The target was a NIF system FeS cluster assembly NifU C-terminal domain-containing protein from Archaea.

Target sequence: MEPVKTDDDELAKIYGSQIENQMRIEAQRRISENHDEEELGRLRALSLISLIEANHPDVIPALMARLGPVRAALDGHGGGLILSSWELSDGTGNRNALSLVIDLDGACVSCGAAPGTLKGIQDDLLMDEEVGRIRFSASMLEWFDEIQKEFVLKFGGVTFI

Starting minibinder sequence: NEEEEEEEELKELEEEAKILAAKIRKMEKKLEKNPSMAKFYQLIFTIKIYEYLRKKIKKKKKQ

Modelled complex:
Amino acid sequence: MEPVKTDDDELAKIYGSQIENQMRIEAQRRISENHDEEELGRLRALSLISLIEANHPDVIPALMARLGPVRAALDGHGGGLILSSWELSDGTGNRNALSLVIDLDGACVSCGAAPGTLKGIQDDLLMDEEVGRIRFSASMLEWFDEIQKEFVLKFGGVTFI
Amino acid sequence: NEEEEEEEELKELEEEAKILAAKIRKMEKKLEKNPSMAKFYQLIFTIKIYEYLRKKIKKKKKQ
């Protein structure tokens, strides 16, 4: 498909939508090719709270299994999520009880892709009924350039602590 | 004065937008040659920043 000859605003809008669609399709294909669907199903069925309280080696795999298209970007670097800290709310039951602070493996954070992945990580993890809040380690911001930092803090839809 | 500061801010935003537009075109060419999901996310995010700058520039010109 040849590029559309429009002003810069229209071109950026068109390319953004087309590229996001292509990215979603390719990411799903790569996840399906690289990960055993039975193992993903097993990991997604585990209770994150139970794993975390037991300090179980499946904590990070279970978090990664919950990611959608954004996982394909993390897999490409050979890295993944780091659980920086967690807390459980006092109250009734396990629903929305888990608060997580997420960091990224050094290889993932330094590649320049990290600012664009954070909202997706947050949205995907919040789909788990036990997860009530996702925040990100502020140490990540040291790797963003000033424009990326300004935009992600203002419009990224995520919180750093 | 305020009018000179606003004109200088607009010029800086326009220069920043030109730099990003060139960066986006380079990133698109690299992505076509060697596809990478990390580079897809990097490109999408950069395009969103560019769109934000273009909207900001248009608002300042309208004022």

Binding was never measured, and all structures and outcomes here are computed predictions.

## Candidate 1: E51D and Y52K

The binder replacements E51D and Y52K, both in helix 2, were predicted to be severely damaging relative to the starting design, the initial reference. E51 had rested against the target's A12, and Y52 against its F151 and F155; the candidate could not be placed reliably. A flexible, charged lysine seemed a poor partner for those aromatic rings, although the shorter acid at 51 may also have contributed.

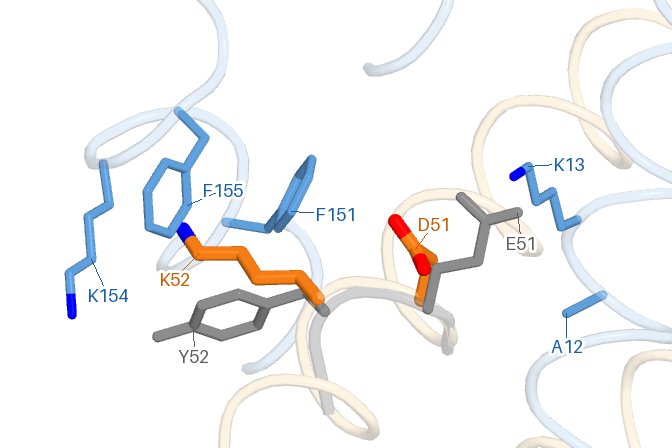
Y52K and E51D laid onto the earlier pose near target A12, F151 and F155, with old side chains gray, new ones orange and target residues blue. Only one of the repeated predictions is pictured each time, with dashes for its possible hydrogen bonds; a bond that most other predictions lack is treated as absent in the text.

## Candidate 2: F45K and Y50F

With F45K and Y50F, the binder scored far below the reference, and its position on the target became uncertain. F45, in helix 2, had sat against the target's P115, G116, Q148 and F151, a largely nonpolar patch where burying a charge would probably be costly. Phenylalanine at 50 also removed the hydroxyl of a tyrosine that had hydrogen-bonded to the target's D8, so either replacement could have mattered.

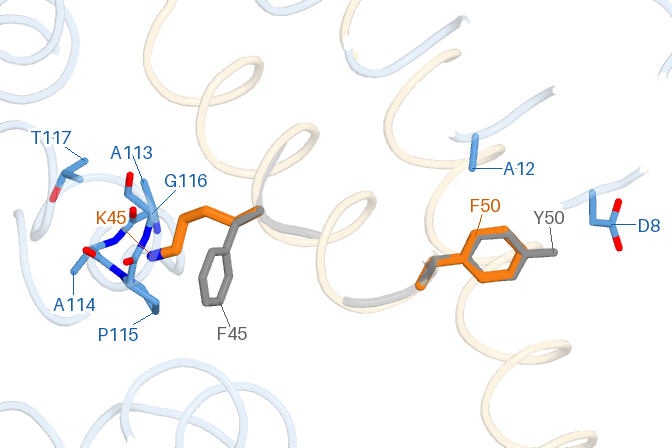
F45K and Y50F laid onto the earlier pose, with target D8, P115 and G116.

## Candidate 3: Y52I

Y52I alone made a much poorer predicted binder. No dependable arrangement emerged to replace the one in which Y52 had met the target's F151 and F155. Since isoleucine is hydrophobic, nonpolar character was evidently not enough; the reach and flat face of the ring probably counted.

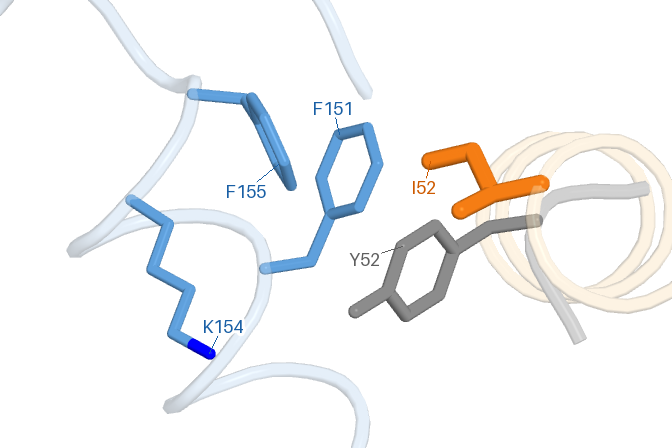
Y52I beside target F151, K154 and F155.

## Candidate 4: Q42K and E51P

Combining Q42K with E51P was predicted to be highly damaging. Binder Q42, early in helix 2, had touched the target's loop residue G112, and E51 its A12, but the new complex was too uncertain to read. Proline lacks the backbone NH needed within a helix and could have distorted it, though the added charge at 42 was not tested separately.

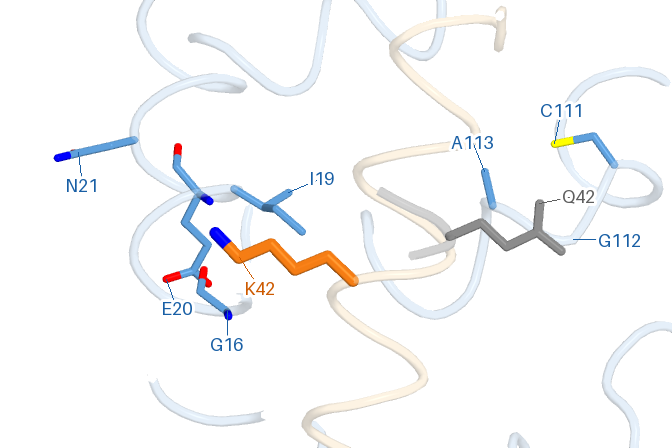
Q42K laid onto the earlier pose, with target C111, G112 and A113.

## Candidate 5: F45L and Y52F

The pair F45L and Y52F also scored far below the reference, leaving no trustworthy placement. Both original binder rings had contacted the target's F151. Leucine may have underfilled the patch by the target's P115 and G116, while phenylalanine kept the ring at 52 but lost its hydroxyl. The two effects could not be separated.

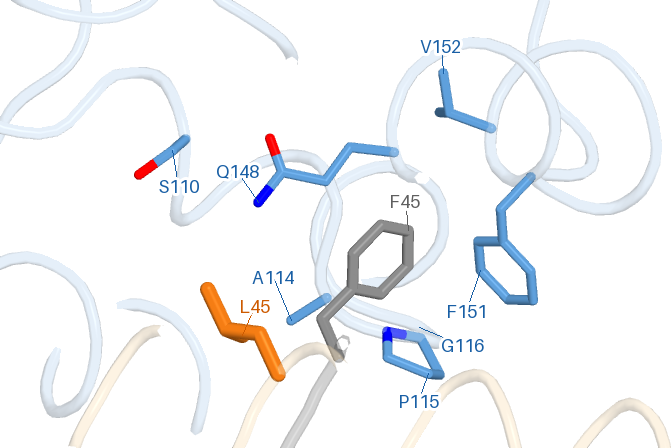
F45L among target P115, G116, Q148 and F151.

## Candidate 6: Q42E and Y50F

Q42E together with Y50F was predicted to be advantageous. Binder E42 kept the contact with the target's G112 and extended it to A113. F50 gave up the hydrogen bond to the target's D8 but stayed against that residue and reached L11, a suitable partner for a nonpolar ring.

Neither replacement could take sole credit, but the presence of Y50F here made F45K the likelier problem in candidate 2. Both were carried forward in the new reference.

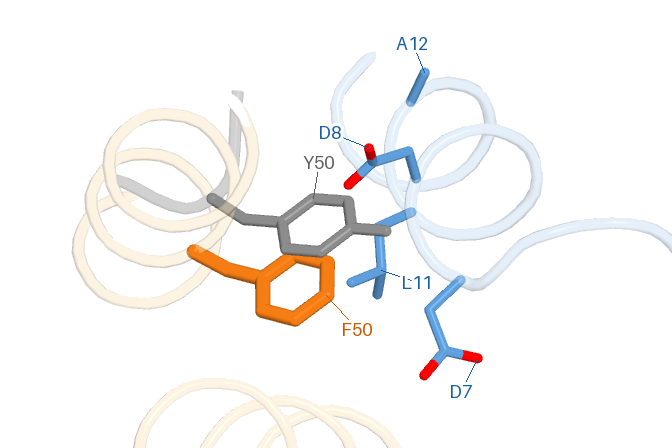
Y50F near target D7, D8, L11 and A12.

## Candidate 7: I47Y and K56Y

Introducing I47Y and K56Y into helix 2 gave a poorer predicted binder. I47 had lain against the target's I14 and Y15, whereas tyrosine kept only Y15. K56 had formed a salt bridge with the target's E150, which neutral Y56 could not supply, and it found no lasting partner. The binder shifted, with its F40 reaching target E20 and its M37 leaving target E26. Either local loss could have contributed.

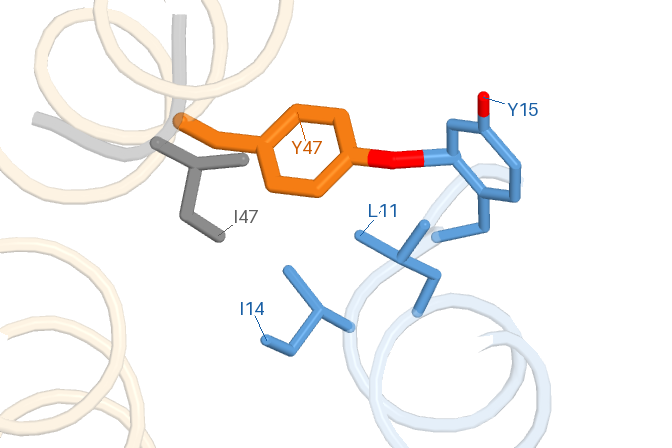
I47Y beside target L11, I14 and Y15.

## Candidate 8: E42D and F50M

The candidate carrying E42D and F50M scored below the reference. The shorter D42 retained the target's A113 but lost G112, and flexible M50 no longer held against the target's D8 and L11. The binder moved and made new contacts, including A38 with target H77, but its Y41 lost a hydrogen bond to the backbone of target V70. Reach at 42 and a ring at 50 were both plausible needs.

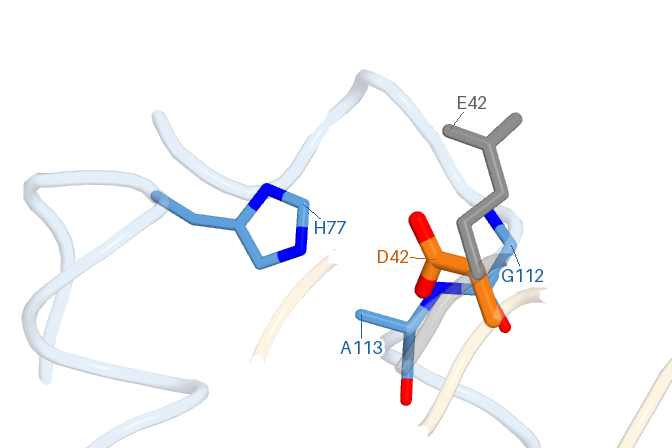
E42D near target H77, G112 and A113.

## Candidate 9: E42M

On its own, E42M was predicted to be severely damaging. Glutamate had met the target's G112 and A113; with methionine, the binder had no reliable placement. Glutamine had also been accommodated here, so I inferred a preference for a polar tip beside these small residues, whose backbone is little shielded.

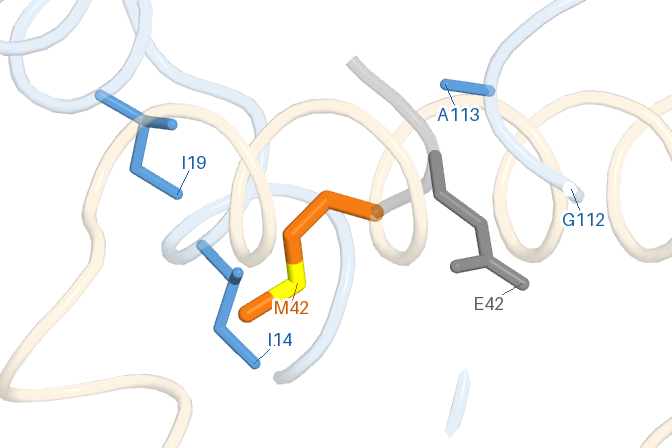
E42M laid onto the earlier pose, with target G112 and A113.

## Candidate 10: F45Y

F45Y produced a poorer predicted binder. The ring still met the target's P115, G116 and F151 but lost Q148. Elsewhere, binder A38 and F40 gained target H77 and E20, while binder M37 lost target E26. Since only a hydroxyl had been added, the patch probably had little room or polar compensation for it.

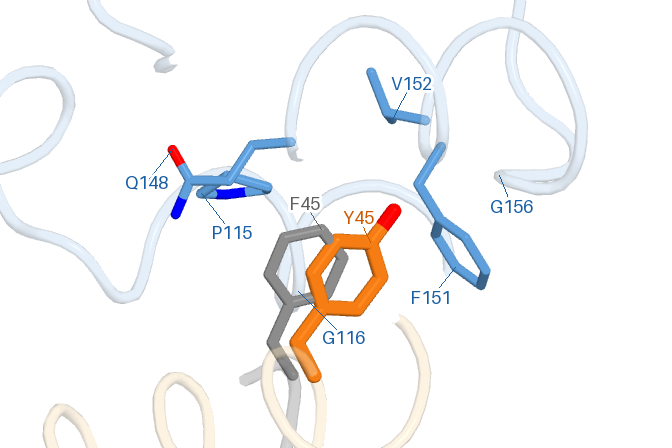
F45Y among target P115, G116, Q148, F151 and V152.

## Candidate 11: E12R

E12R, in the binder's helix 1, scored above the reference. Neither side chain made a persistent contact with the target, so direct contacts did not explain the gain. Binder A38 picked up target H77 and F45 picked up target V152, while binder I49 lost target I147. Reversing the charge might have acted through the binder's own fold or long-range electrostatics. R12 was kept, and this candidate became the reference.

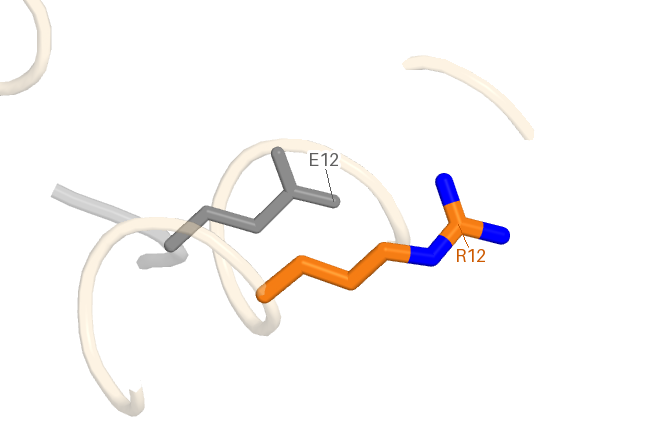
E12R, with no target residue close enough to be drawn.

## Candidate 12: E51W and Y52L

E51W with Y52L made a far poorer predicted binder, whose position could not be established. In the reference, E51 had no regular target partner, but Y52 lay against the target's E150, F151 and F155 and hydrogen-bonded to E150. Leucine offered neither ring nor hydroxyl, echoing Y52I, although the bulky tryptophan could have added to the damage.

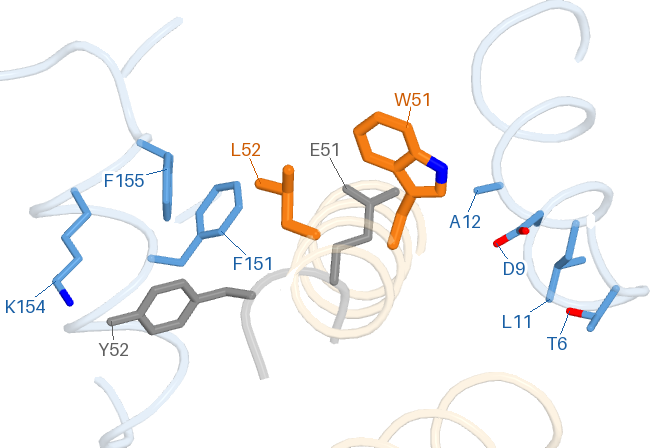
Y52L and E51W, with target L11, A12, F151 and F155.

## Candidate 13: P35A and S36N

The binder loop replacements P35A and S36N scored far below the reference. Neither original residue had consistently touched the target, and the candidate yielded no dependable complex, so contacts offered no explanation. Proline restricts the backbone and serine often caps a helix; the pair may have helped set up the start of helix 2.

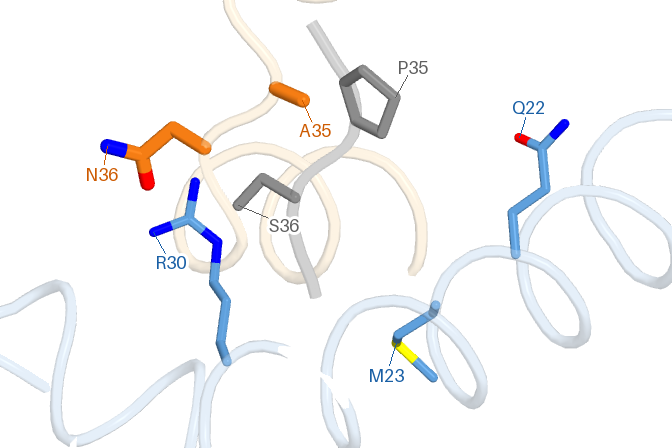
P35A and S36N near target Q22, M23 and R30.

## Candidate 14: T46N and I49V

T46N and I49V were predicted to be advantageous as a pair. Binder T46 had lacked a stable partner, whereas N46 hydrogen-bonded to the target's Q148, amide being well suited to amide. The smaller V49 kept the target's Q148 and F151 and regained I147, and binder M37 added target P69. The hydrogen bond or a closer fit of helix 2 could have been responsible. Both replacements entered the reference.

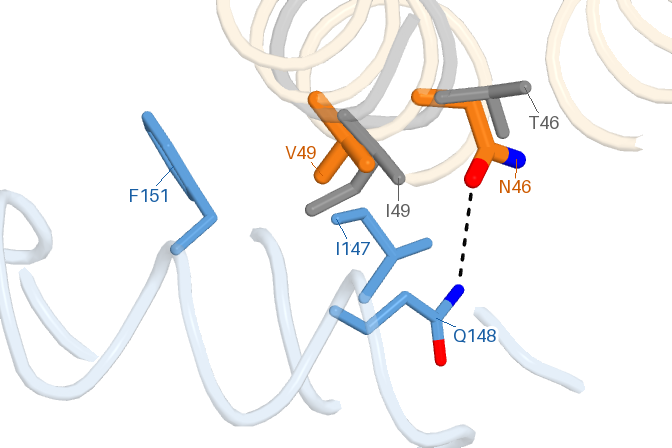
I49V and T46N beside target I147, Q148 and F151.

## Candidate 15: K48L and E51I

Making K48L and E51I together was predicted to be damaging. L48 met the target's F151, as lysine had, while I51 lost the glutamate's marginal contact with target Y15. The binder shifted: its F45 gained target A114, but M37 lost target P69 and A73, and Y41 lost its hydrogen bond to the target's V70 backbone. The added hydrophobicity seemed to bring little locally while unsettling the start of helix 2.

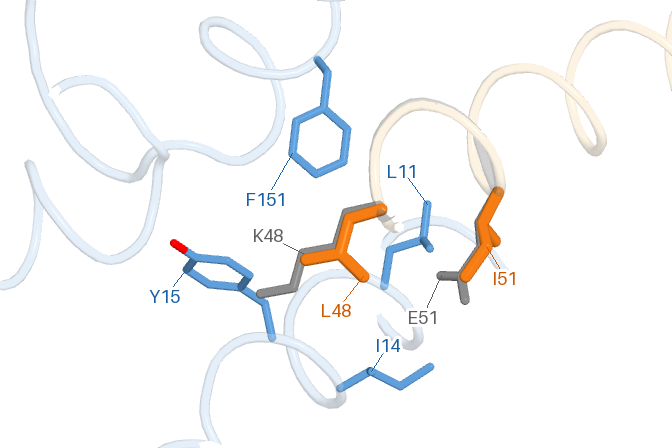
K48L and E51I, with the old binder laid onto the new pose near target L11, I14, Y15 and F151.

## Candidate 16: E51D and Y52Q

With E51D and Y52Q, the design scored far below the reference. D51 no longer grazed the target's Y15. Q52 kept the target's F151 and F155 but lost I147, K154 and E150, including the hydrogen bond. Binder M37, A38 and F40 also lost target P69, H77 and I19, respectively, though binder E16 gained target I147. Glutamine apparently could not match the ring's breadth, but its effect was not isolated.

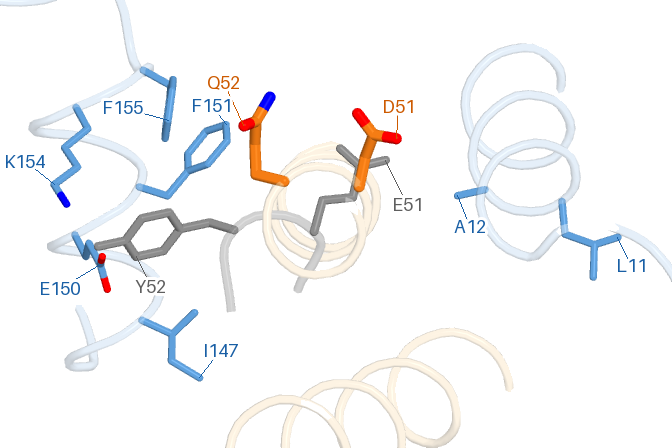
Y52Q and E51D, with target A12, I147, E150, F151 and F155.

## Candidate 17: E16K and Y52F

E16K with Y52F was predicted to be tolerated, scoring about level with the reference, which was retained. In helix 1, K16 settled against the target's I147, which glutamate had only brushed. F52 kept the target's E150, F151 and F155 but lost I147, K154 and the hydrogen bond, while binder F45 lost target F144.

This suggested that the ring at 52 mattered more than its hydroxyl, though K16 might have offset a loss. It also cast suspicion on F45L in candidate 5, albeit in a different background.

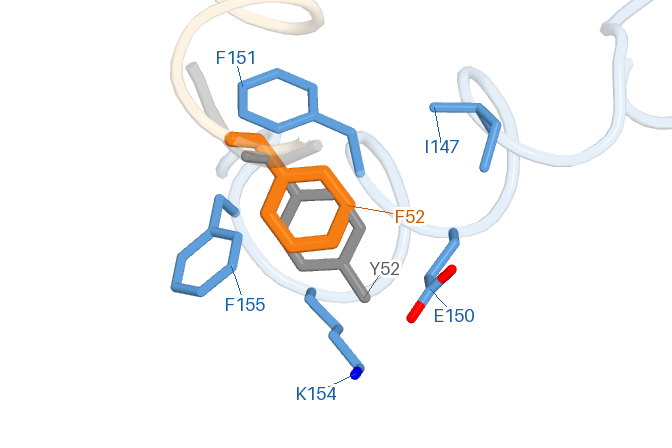
Y52F among target I147, E150, F151, K154 and F155.

## Candidate 18: S36D and E51P

A much poorer predicted binder resulted from S36D and E51P, with no clear placement on the target. Binder S36 had only skimmed the target's M23 and E26, and E51 its Y15. Aspartate could have been repelled by the target's E26, and proline could again have disrupted helix 2.

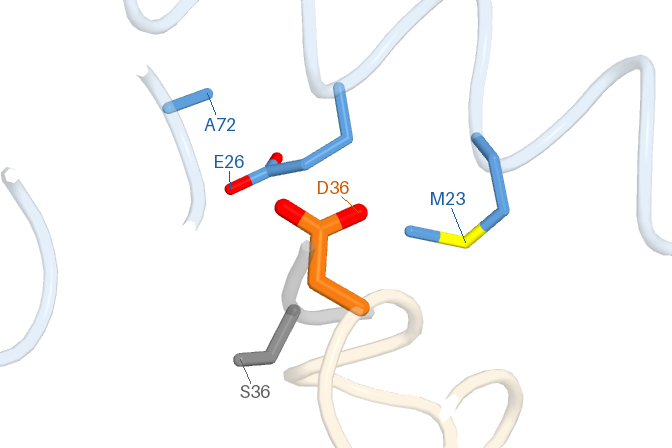
S36D laid onto the earlier pose, with target M23, E26 and A72.

## Candidate 19: R54M

R54M, late in helix 2, scored below the reference. Neither side chain held a target contact, yet the binder shifted: its F45 gained target A114, while M37, A38 and F40 lost target P69, A73 and I19, respectively. Local contacts did not account for this. Arginine had touched the target's D8 in the starting design, so attraction to that acidic stretch was one possibility.

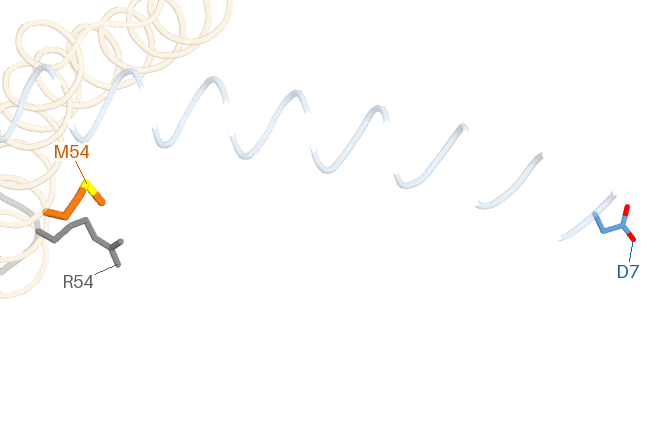
R54M near target D7.

## What the predictions favored

The best design was candidate 14, carrying E12R, Q42E, T46N, I49V and Y50F. It was a far better predicted binder than the start, with a confidently modelled interface.

Final sequence: NEEEEEEEELKRLEEEAKILAAKIRKMEKKLEKNPSMAKFYELIFNIKVFEYLRKKIKKKKKQ

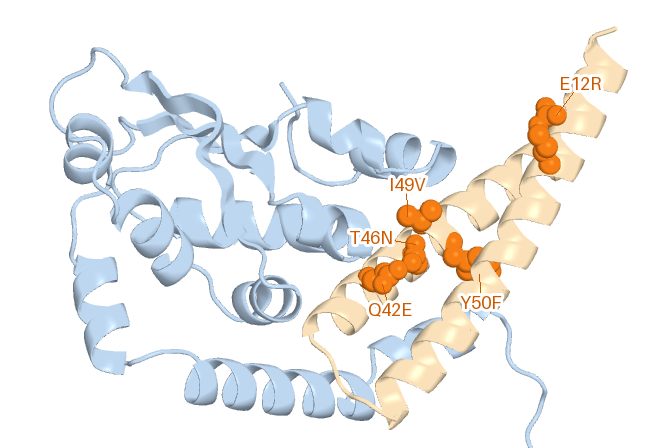
The whole final complex, with the target pale blue, the binder pale orange and side chains that differ from the start as orange spheres.

Helix 2 carried the interface, and the predictions favored aromatic rings around the target's F151: phenylalanine at binder position 45, which also covered target P115 and G116, and tyrosine, or possibly phenylalanine, at 52. Nearby, they favored a small hydrophobic residue at 49 combined with asparagine at 46, which hydrogen-bonded to target Q148. The best design also kept K48 against target F151 and K56 paired with target E150.

At binder position 42, a polar side chain of glutamate's length suited the target's G112. Binder I44, I47 and F50 covered target Y15 and L11 with nonpolar surface. Binder M37, F40 and Y41 held the region around target I19, M23, V70 and A73, although they were never replaced. Arginines at 12 and 54 were favored without steady contacts.

The predictions argued against nonaromatic residues at binder position 52, departures from phenylalanine at 45, and methionine at 42 or 54. Proline within helix 2 and changes to the P35–S36 loop also looked best avoided, though they were seen only in paired replacements.